Student: The target is adenylate kinase from Thermosipho melanesiensis, with this sequence: MNIVFLGPPGAGKGTYAKELKEILGIPHISTGDMFREEISAKSELGRKVEDILKRGELVPDDLTNVIVKERLSKPDCKKGFILDGYPRTVAQAKALDEILKKLGRELKFAIYFEVSEDVVVKRISNRRICKNCGKIYNLITLPPKINGKCDVCGGELYQREDDREEVVRRRYKVYMDNTYPVIEYYRKSNKLFTVDGSMDVDSVIKEVLNIIRR

The starting design is a 67-residue minibinder: MEEFIDSLTEEELIFFASLAFGKSPFELPKEEAILLVSDMVDEFFKDEKEAEEMRKKFKERYEKKNQ

Here is the predicted structure of the unmutated complex.
């Protein structure tokens, strides 16, 4: 069960991955998790990464590919994995295919959690944040007890400038423009499966399981 | 070459490392880079104060690289 998750901000990928890893008995692996393991362990790879980043550089693709291969070679990935946040370019999608081939494996599912622009706008533009303590609310899904007031400290709630509707629409467009080529790559190779990300969590999980268990 | 001597927390270091998984935000127009990274910050950091500090540090690095 070698799976990639794709979807815009606010699609709920992290929630689905958390439940699915327990049901399927496979690890959920974010991009941060791969680097965190190496950096926290102070491995040779982790130290190399730290040195590059302290110089103000980004980790080059060849080193990134080594870290991905090392993570996917571990015993906990024997039954499969859920990758989240990688690949994000076609070049990386092709590199993943080559890594898996060298491991005697194949990517089976690229699951795209489709959420319309209007749904993303509704989910993000309703976010509120306490000016004092930083606690995060959502006027629809996690509202404060008293309008405009933080439940923890009584501080004033505010909307981030980039959570305004017109900015969120631009954020969605930036995401789609950068992600669409990866979606097309997996569609052309018949590995893309689209799930309606606007459904409730249990319905999304059921649909994903129907795709994987066919 | 000590251009980025500023200390990063371990979580900030891991976040910067994660930017390697995608199109480099430093090669995008400033507005697009800020919006793209802000979405990634929101997924990575659950504390808004940490998230705001990370967005600030990204902007600083963007400006230094694009001087």
């Amino acid at each position: 069960m070698n799976i990639v998750f794709l979807g815009p901000p606010g699609a709920g990928k992290g929630t689905y991955a958390k439940e699915l890893k327990e049901i399927l008995g496979i690890p959920h692996i974010s991009t941060g998790d791969m680097f965190r393991e190496e950096i926290s362990a102070k491995s040779e790879l982790g130290r190399k990464v730290e040195d590059i980043l302290k110089r103000g550089e980004l980790v080059p693709d060849d080193l990134t590919n080594v870290i991905v291969k090392e993570r996917l070679s571990k015993p906990d990935c024997k039954k499969g994995f859920i990758l989240d946040g990688y690949p994000r370019t076609v070049a990386q999608a092709k590199a993943l295919d080559e890594i898996l081939k060298k491991l005697g494996r194949e990517l089976k599912f690229a699951i795209y959690f489709e959420v319309s622009e209007d749904v993303v706008v509704k989910r993000i533009s309703n976010r509120r944040i306490c000016k004092n303590c930083g606690k995060i609310y959502n006027l629809i899904t996690l509202p404060p007890k008293i309008n405009g007031k933080c439940d923890v400290c009584g501080g004033e709630l505010y909307q981030r400038e980039d959570d305004r509707e017109e900015v969120v629409r631009r954020r969605y467009k930036v995401y789609m423009d950068n992600t669409y080529p990866v979606i097309e790559y997996y569609r052309k190779s018949n590995k893309l499966f689209t799930v309606d990300g606007s459904m409730d969590v249990d319905s999304v999980i059921k649909e994903v399981l129907n795709i994987i268990r066919r | 070459m000590e251009e980025f001597i500023d200390s990063l927390t371990e979580e900030e270091l891991i976040f910067f490392a994660s930017l390697a998984f995608g199109k480099s935000p430093f090669e995008l127009p400033k507005e697009e880079a800020i919006l793209l990274v802000s979405d990634m910050v929101d997924e990575f950091f659950k504390d808004e104060k940490e998230a705001e500090e990370m967005r600030k540090k990204f902007k600083e690095r963007y400006e230094k690289k694009n001087q």

How does it sit on the target?

Tutor: The structures here are computed, so every effect on binding is a prediction rather than a measurement. The binder's second helix lays L13, A17 and F21 against a largely hydrophobic surface that includes target F35, I39 and L53. Its third helix offers D39, D42 and E43 to a basic group of target residues: K13, R127, R160 and R171. From the fourth helix, binder E48 also pairs with target R160.

Student: What happens with R55W?

Tutor: That variant comes out far behind the starting design, our first reference, in the prediction. Binder R55, in the fourth helix, sits near the like charge of target R160, so replacing it might seem helpful. With tryptophan, however, the binder has no reliable placement. The large ring may be hard to accommodate, but there are no dependable new contacts to confirm that.

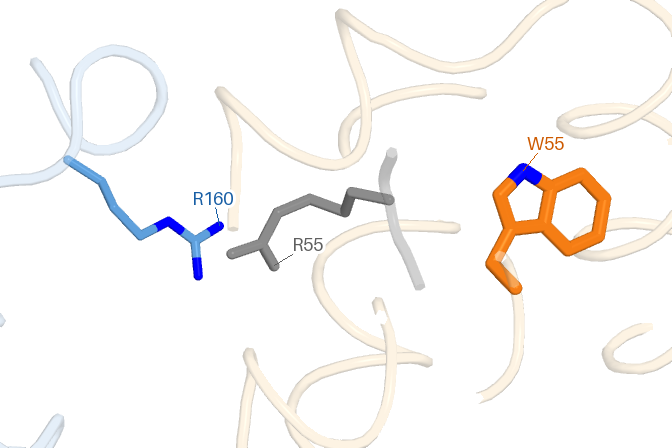
R55W near target R160, with the variant laid onto the earlier pose, the old side chain in gray, the new one in orange and the target's residues in blue. Only one of the repeated predictions is pictured each time, with dashes for its possible hydrogen bonds; the text counts only contacts that most of the models share.

Student: How about E10T, F16L and F26L together?

Tutor: In the prediction, they come out behind. In the reference, binder E10 hydrogen-bonds to target S40, F16 grazes target L53, and the loop residue F26 rests on target L58. All three side chains shrink, and the modelled pose becomes uncertain, so no single change can be blamed.

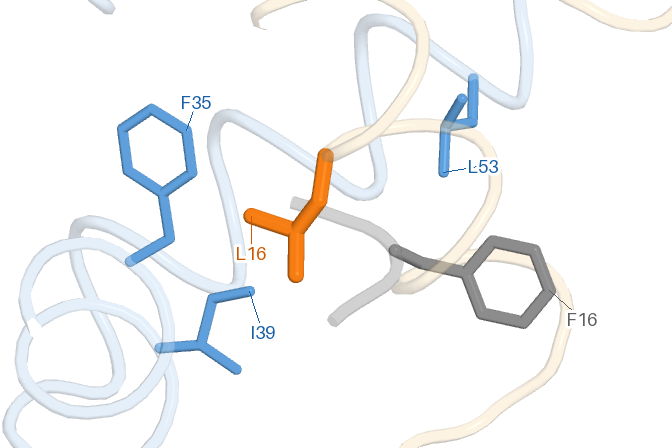
F16L with target F35, I39 and L53.

Student: And reversing a charge in the third helix, with E32K?

Tutor: The prediction puts it behind. Both glutamate and lysine lie against target V174, while elsewhere binder F21 loses contact with target V68. A positive charge may be less welcome near the target's arginines, though the local contacts don't explain the result.

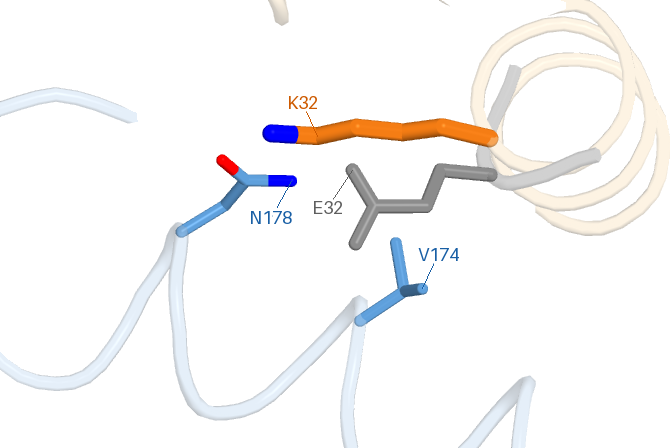
E32K beside target V174 and N178.

Student: What do F26V and K49L do?

Tutor: This pair comes out behind in the prediction. Binder K49 originally touches target C133 and donates a hydrogen bond to the backbone of target N132, which a leucine side chain cannot do. Valine at 26 has less reach toward target L58. Either could matter, but the variant's placement is too doubtful to tell.

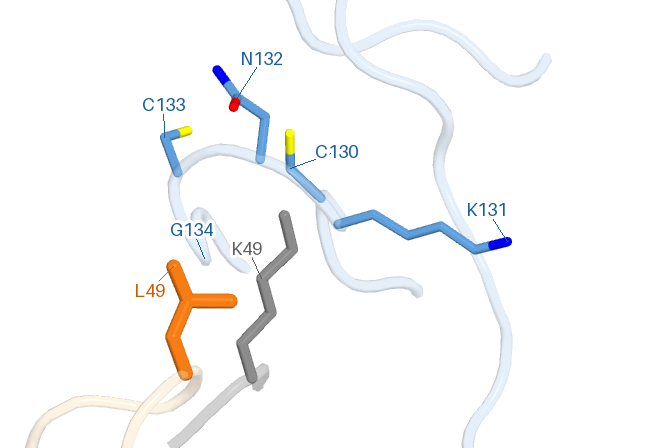
K49L beside the target stretch from C130 to G134.

Student: What about E48Y?

Tutor: It falls far behind in the prediction. Binder E48 fits against target I129 and G134 and forms a salt bridge with target R160. With tyrosine, no trustworthy pose emerges. Losing the charge and adding a bulky ring are both plausible causes.

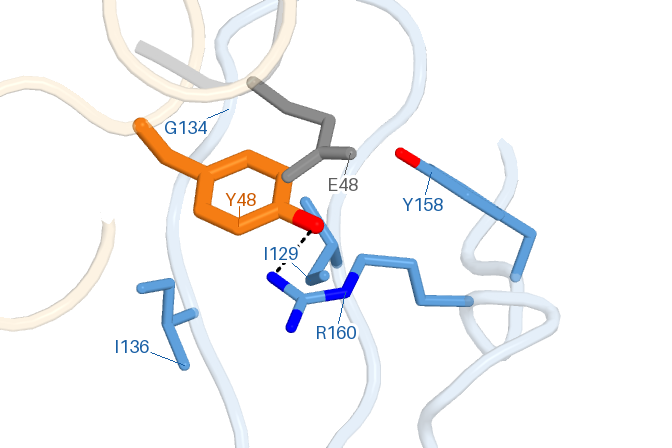
E48Y among target I129, G134, I136, Y158 and R160.

Student: How does S38T fare?

Tutor: It comes out ahead in the prediction and becomes the reference. Binder S38, in the third helix, hydrogen-bonds to target R160 and D162, whereas threonine only brushes those two and target R171. Its extra methyl group may fill a little space, but the contacts offer no clear reason for the gain.

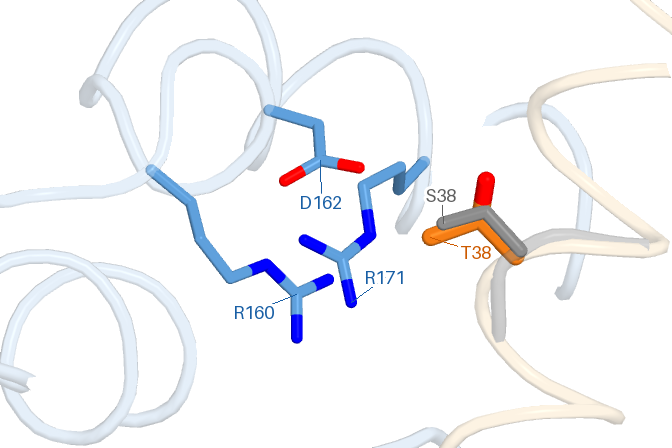
S38T with target R160, D162 and R171.

Student: With T38 in place, what does K65M do?

Tutor: The prediction leaves it far behind. Binder K65, near the end of the fourth helix, hydrogen-bonds to the backbone of target G56, and methionine finds no lasting contact in this variant. Binder E11, L13 and A20 also lose their respective links to target R36, L53 and Q92, suggesting that the change disturbs how the second helix sits.

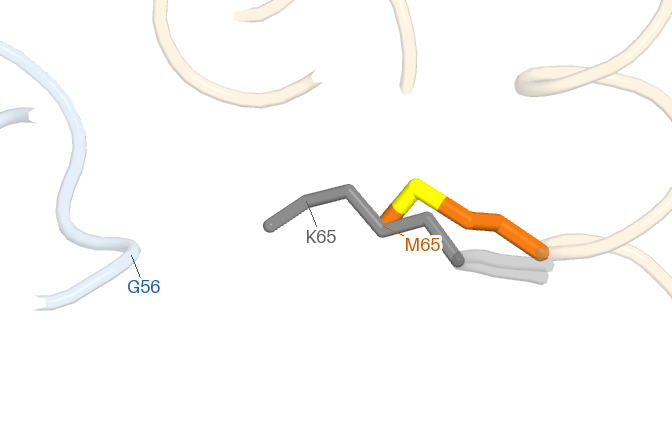
K65M near target G56.

Student: Suppose A17I is combined with D39Y?

Tutor: That combination comes out far behind in the prediction. Isoleucine keeps alanine's contact with target F35 and adds target I39, V49 and L53. Tyrosine stays on target P9, reaches target Y175, and hydrogen-bonds to target K13 and the G7 backbone, but gives up aspartate's salt bridge with target R171. Binder A20 also loses contacts with target V59 and Q92. The new contacts may not repay the lost charge pair or the added bulk, though neither change is isolated.

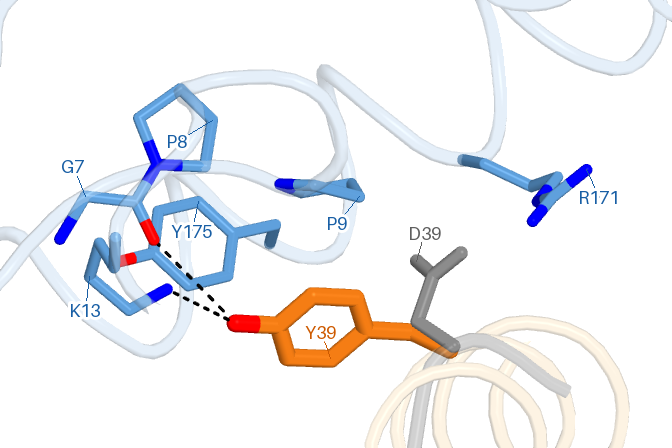
D39Y among target G7, P8, P9, K13, R171 and Y175.

Student: And S18I?

Tutor: Isoleucine there lands far behind in the prediction. Binder S18, in the second helix, sits against target T31, while I18 has no stable partner. The whole pose moves, and binder E11 loses its salt bridge with target R36. This spot probably has room only for a small side chain.

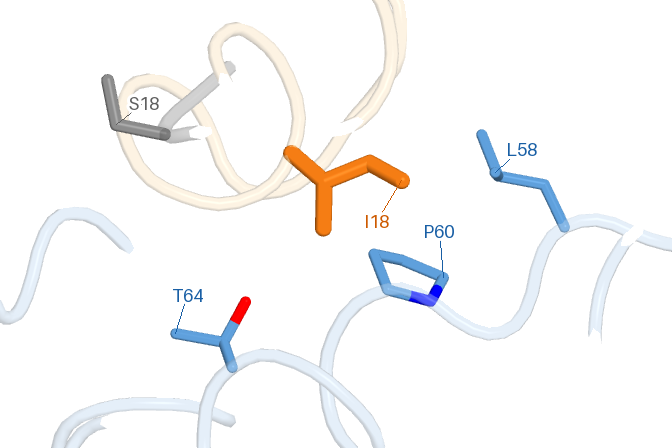
S18I with target L58, P60 and T64, the old binder laid onto the new pose.

Student: What comes of G22F?

Tutor: It comes out behind in the prediction. Binder G22, at the end of the second helix, only skims target R88, T89 and Q92. Phenylalanine leans on target R88 and N178, but the backbones of binder A20 and F21 lose their hydrogen bonds to target Q92 and R88, and binder E32 loses one to target N178. The rigid ring seems to fit at its neighbours' expense.

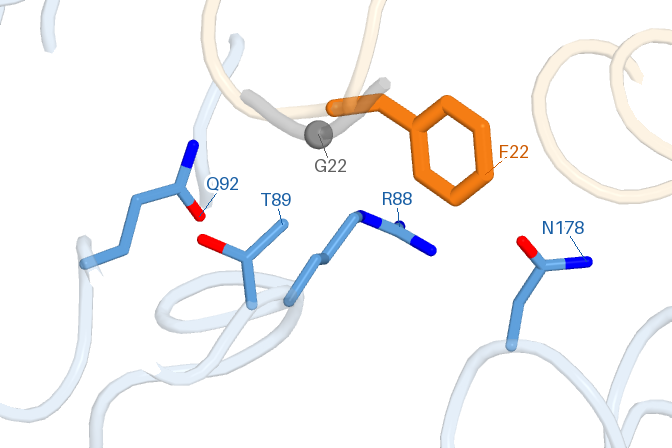
G22F with target R88, T89, Q92 and N178.

Student: How do G22L, K64L and K65M do together?

Tutor: They come out ahead in the prediction, and all three join T38 in the reference. Binder L22 nestles against target T31, Y86 and R88, and its backbone hydrogen-bonds to target Q92, a partner that binder A20 loses. Position 64 has no persistent target contact before or after, and M65 again gives up the bond to target G56. Since K65M alone falls far behind, L22 is the likeliest source of the gain, perhaps fitting where a flat ring cannot, but no variant tests it alone.

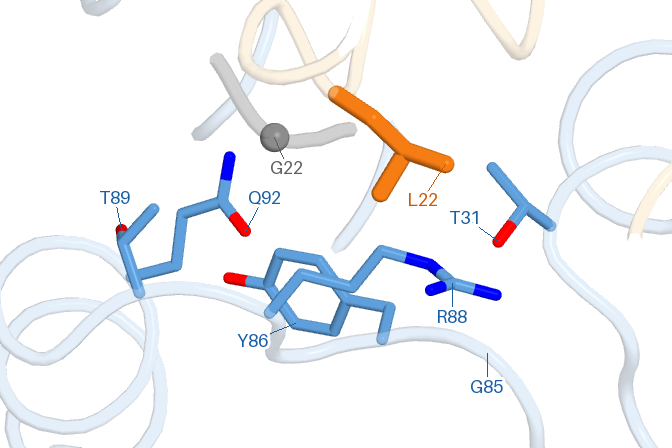
G22L among target T31, G85, Y86, R88, T89 and Q92.

Student: What about A20F nearby?

Tutor: The prediction places it behind the new reference. Binder A20 touches target L58 and shares a backbone-to-backbone hydrogen bond with target V59. Phenylalanine spreads over target L53, E57 and L58, but that bond disappears. A small side chain probably lets the two backbones approach closely.

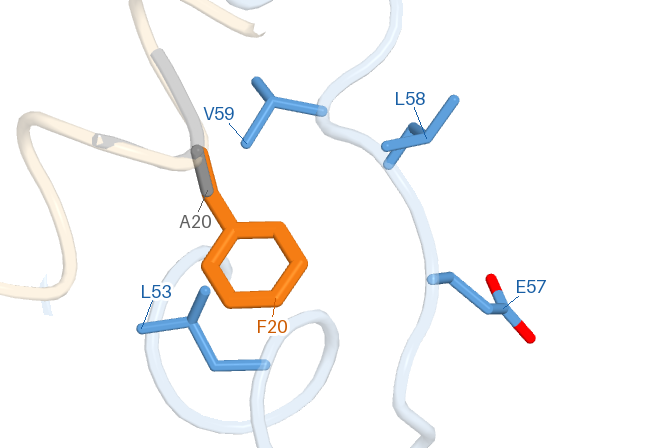
A20F with target L53, E57, L58 and V59.

Student: And E10R with R55S?

Tutor: They come out about level in the prediction, so the reference stays. Binder E10's hydrogen bond to target S40 gives way to glancing contacts from arginine. Serine at 55 removes both the like charge near target R160 and the salt bridge that R55 makes in this reference with target D162, effects that may cancel. Arginine therefore looks dispensable at 55, which points to bulk as the trouble with tryptophan.

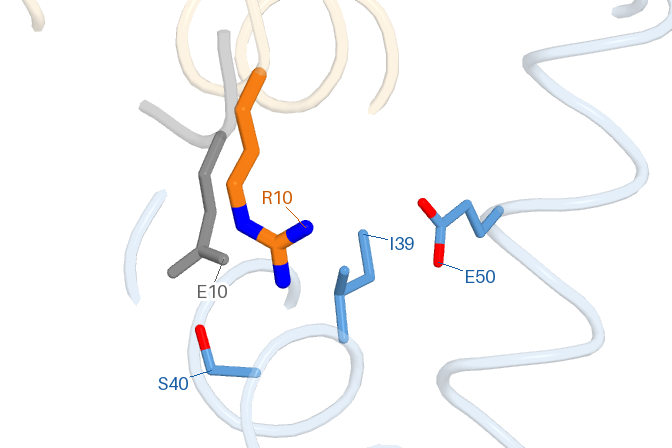
E10R near target I39, S40 and E50.

Student: What is the effect of E2K and L28F?

Tutor: The variant comes out behind in the prediction. Binder E2, in the first helix, lies against target K54 and forms a backbone hydrogen bond with it. Lysine loses that bond and brings two positive charges together. Loop position 28 touches target N178 with either side chain, while binder D39 loses its packing against target R171. Repulsion is a reasonable suspect, though L28F may contribute.

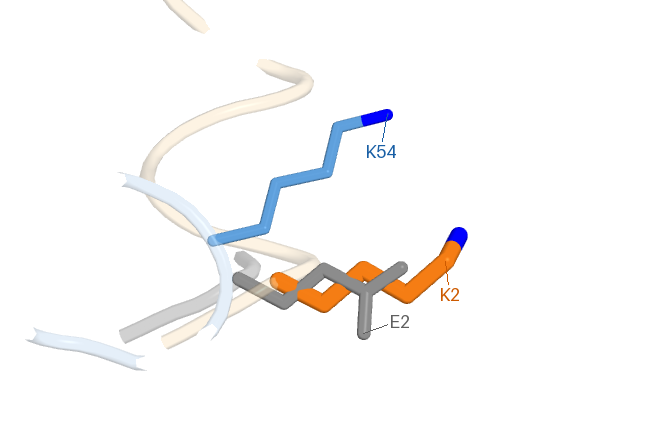
E2K beside target K54.

Student: How about I5F and E31N?

Tutor: The prediction is roughly a tie, and neither is kept. Phenylalanine at binder position 5 meets target L53 and K54, just as isoleucine does. Binder E31 has only a faint contact with target R170 in this reference, so there may be little to lose when asparagine lets it go.

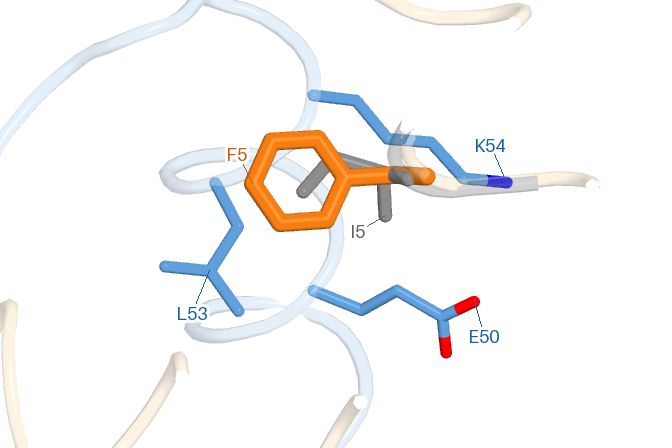
I5F with target E50, L53 and K54.

Student: What does I14V do?

Tutor: It comes out about even in the prediction, and the reference keeps isoleucine. Both side chains contact target G32, R36 and I39, so isoleucine's extra carbon appears to add little.

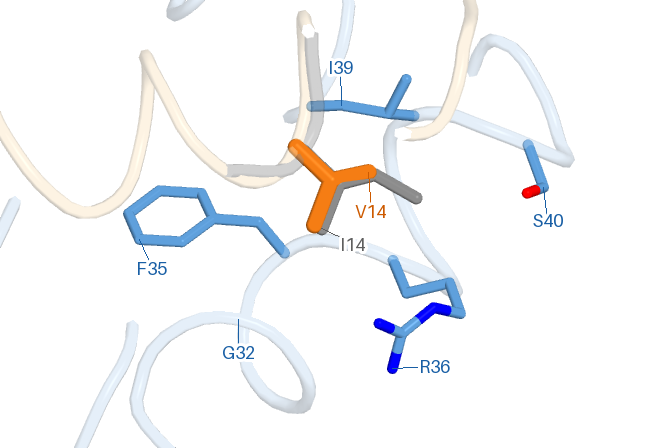
I14V among target G32, F35, R36, I39 and S40.

Student: And F16A with S24T?

Tutor: In the prediction this pair comes out ahead, and both are kept. Binder F16 rests on target L53 in the reference, whereas alanine hardly reaches it. In the following loop, serine's light touch on target R88 becomes threonine's light touch on target T89 and N178. These contacts don't account for the gain, and the credit cannot be divided.

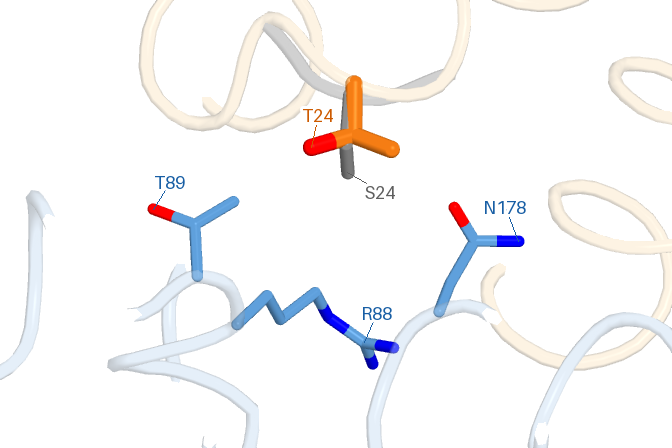
S24T near target R88, T89 and N178.

Student: Which design is best overall?

Tutor: That last variant, which comes out far ahead of the start in the prediction and has a confidently modelled interface. It carries F16A, G22L, S24T, S38T, K64L and K65M. In this model, binder T38 settles against target D162 and R171, and M65 now reaches target G56 and L58.

Its sequence is: MEEFIDSLTEEELIFAASLAFLKTPFELPKEEAILLVTDMVDEFFKDEKEAEEMRKKFKERYELMNQ

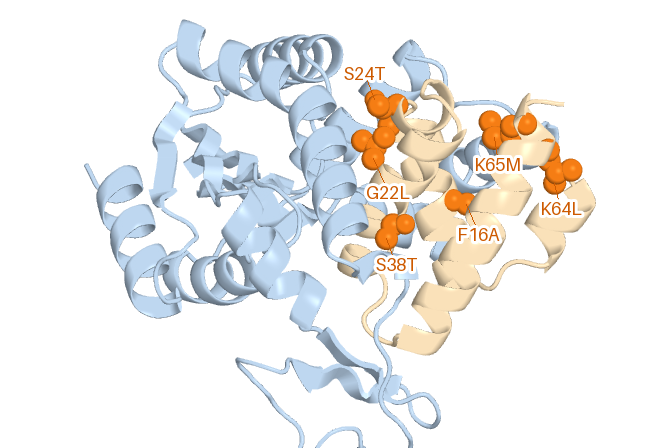
The whole final complex, with the target in pale blue, the binder in pale orange and the side chains that differ from the start as orange spheres.

Student: So what does this target want from a binder?

Tutor: The predictions favor a hydrophobic face on the second helix, with large and small side chains in particular places. Binder F21 lies among target M34, F35, T64, V68 and Y86, with L22 beside it and L13 on target I39. Either isoleucine or valine serves at 14. Positions 18 and 20 do better small, and the best design also has alanine at 16 and 17.

They also favor acidic side chains facing the target's basic residues: binder D39 with target R171, D42 with target R127, R160 and R171, E43 with target K13, and E48 with target R160. Of these, only E48 is tested alone, and the case for D42 and E43, like that for L13 and F21, rests on modelled contacts. Beside the acids, threonine is preferred to serine at 38.

The predictions argue against tryptophan at 55, tyrosine at 48, phenylalanine at 20 or 22, isoleucine at 18 and lysine at 32. Lysine at 2, tyrosine at 39 and smaller residues at 26 are suspect, though each appears only with other changes, and methionine at 65 depends on what accompanies it. Extra bulk tends to fare poorly here when it costs a salt bridge or a backbone hydrogen bond, even if it touches more of the target.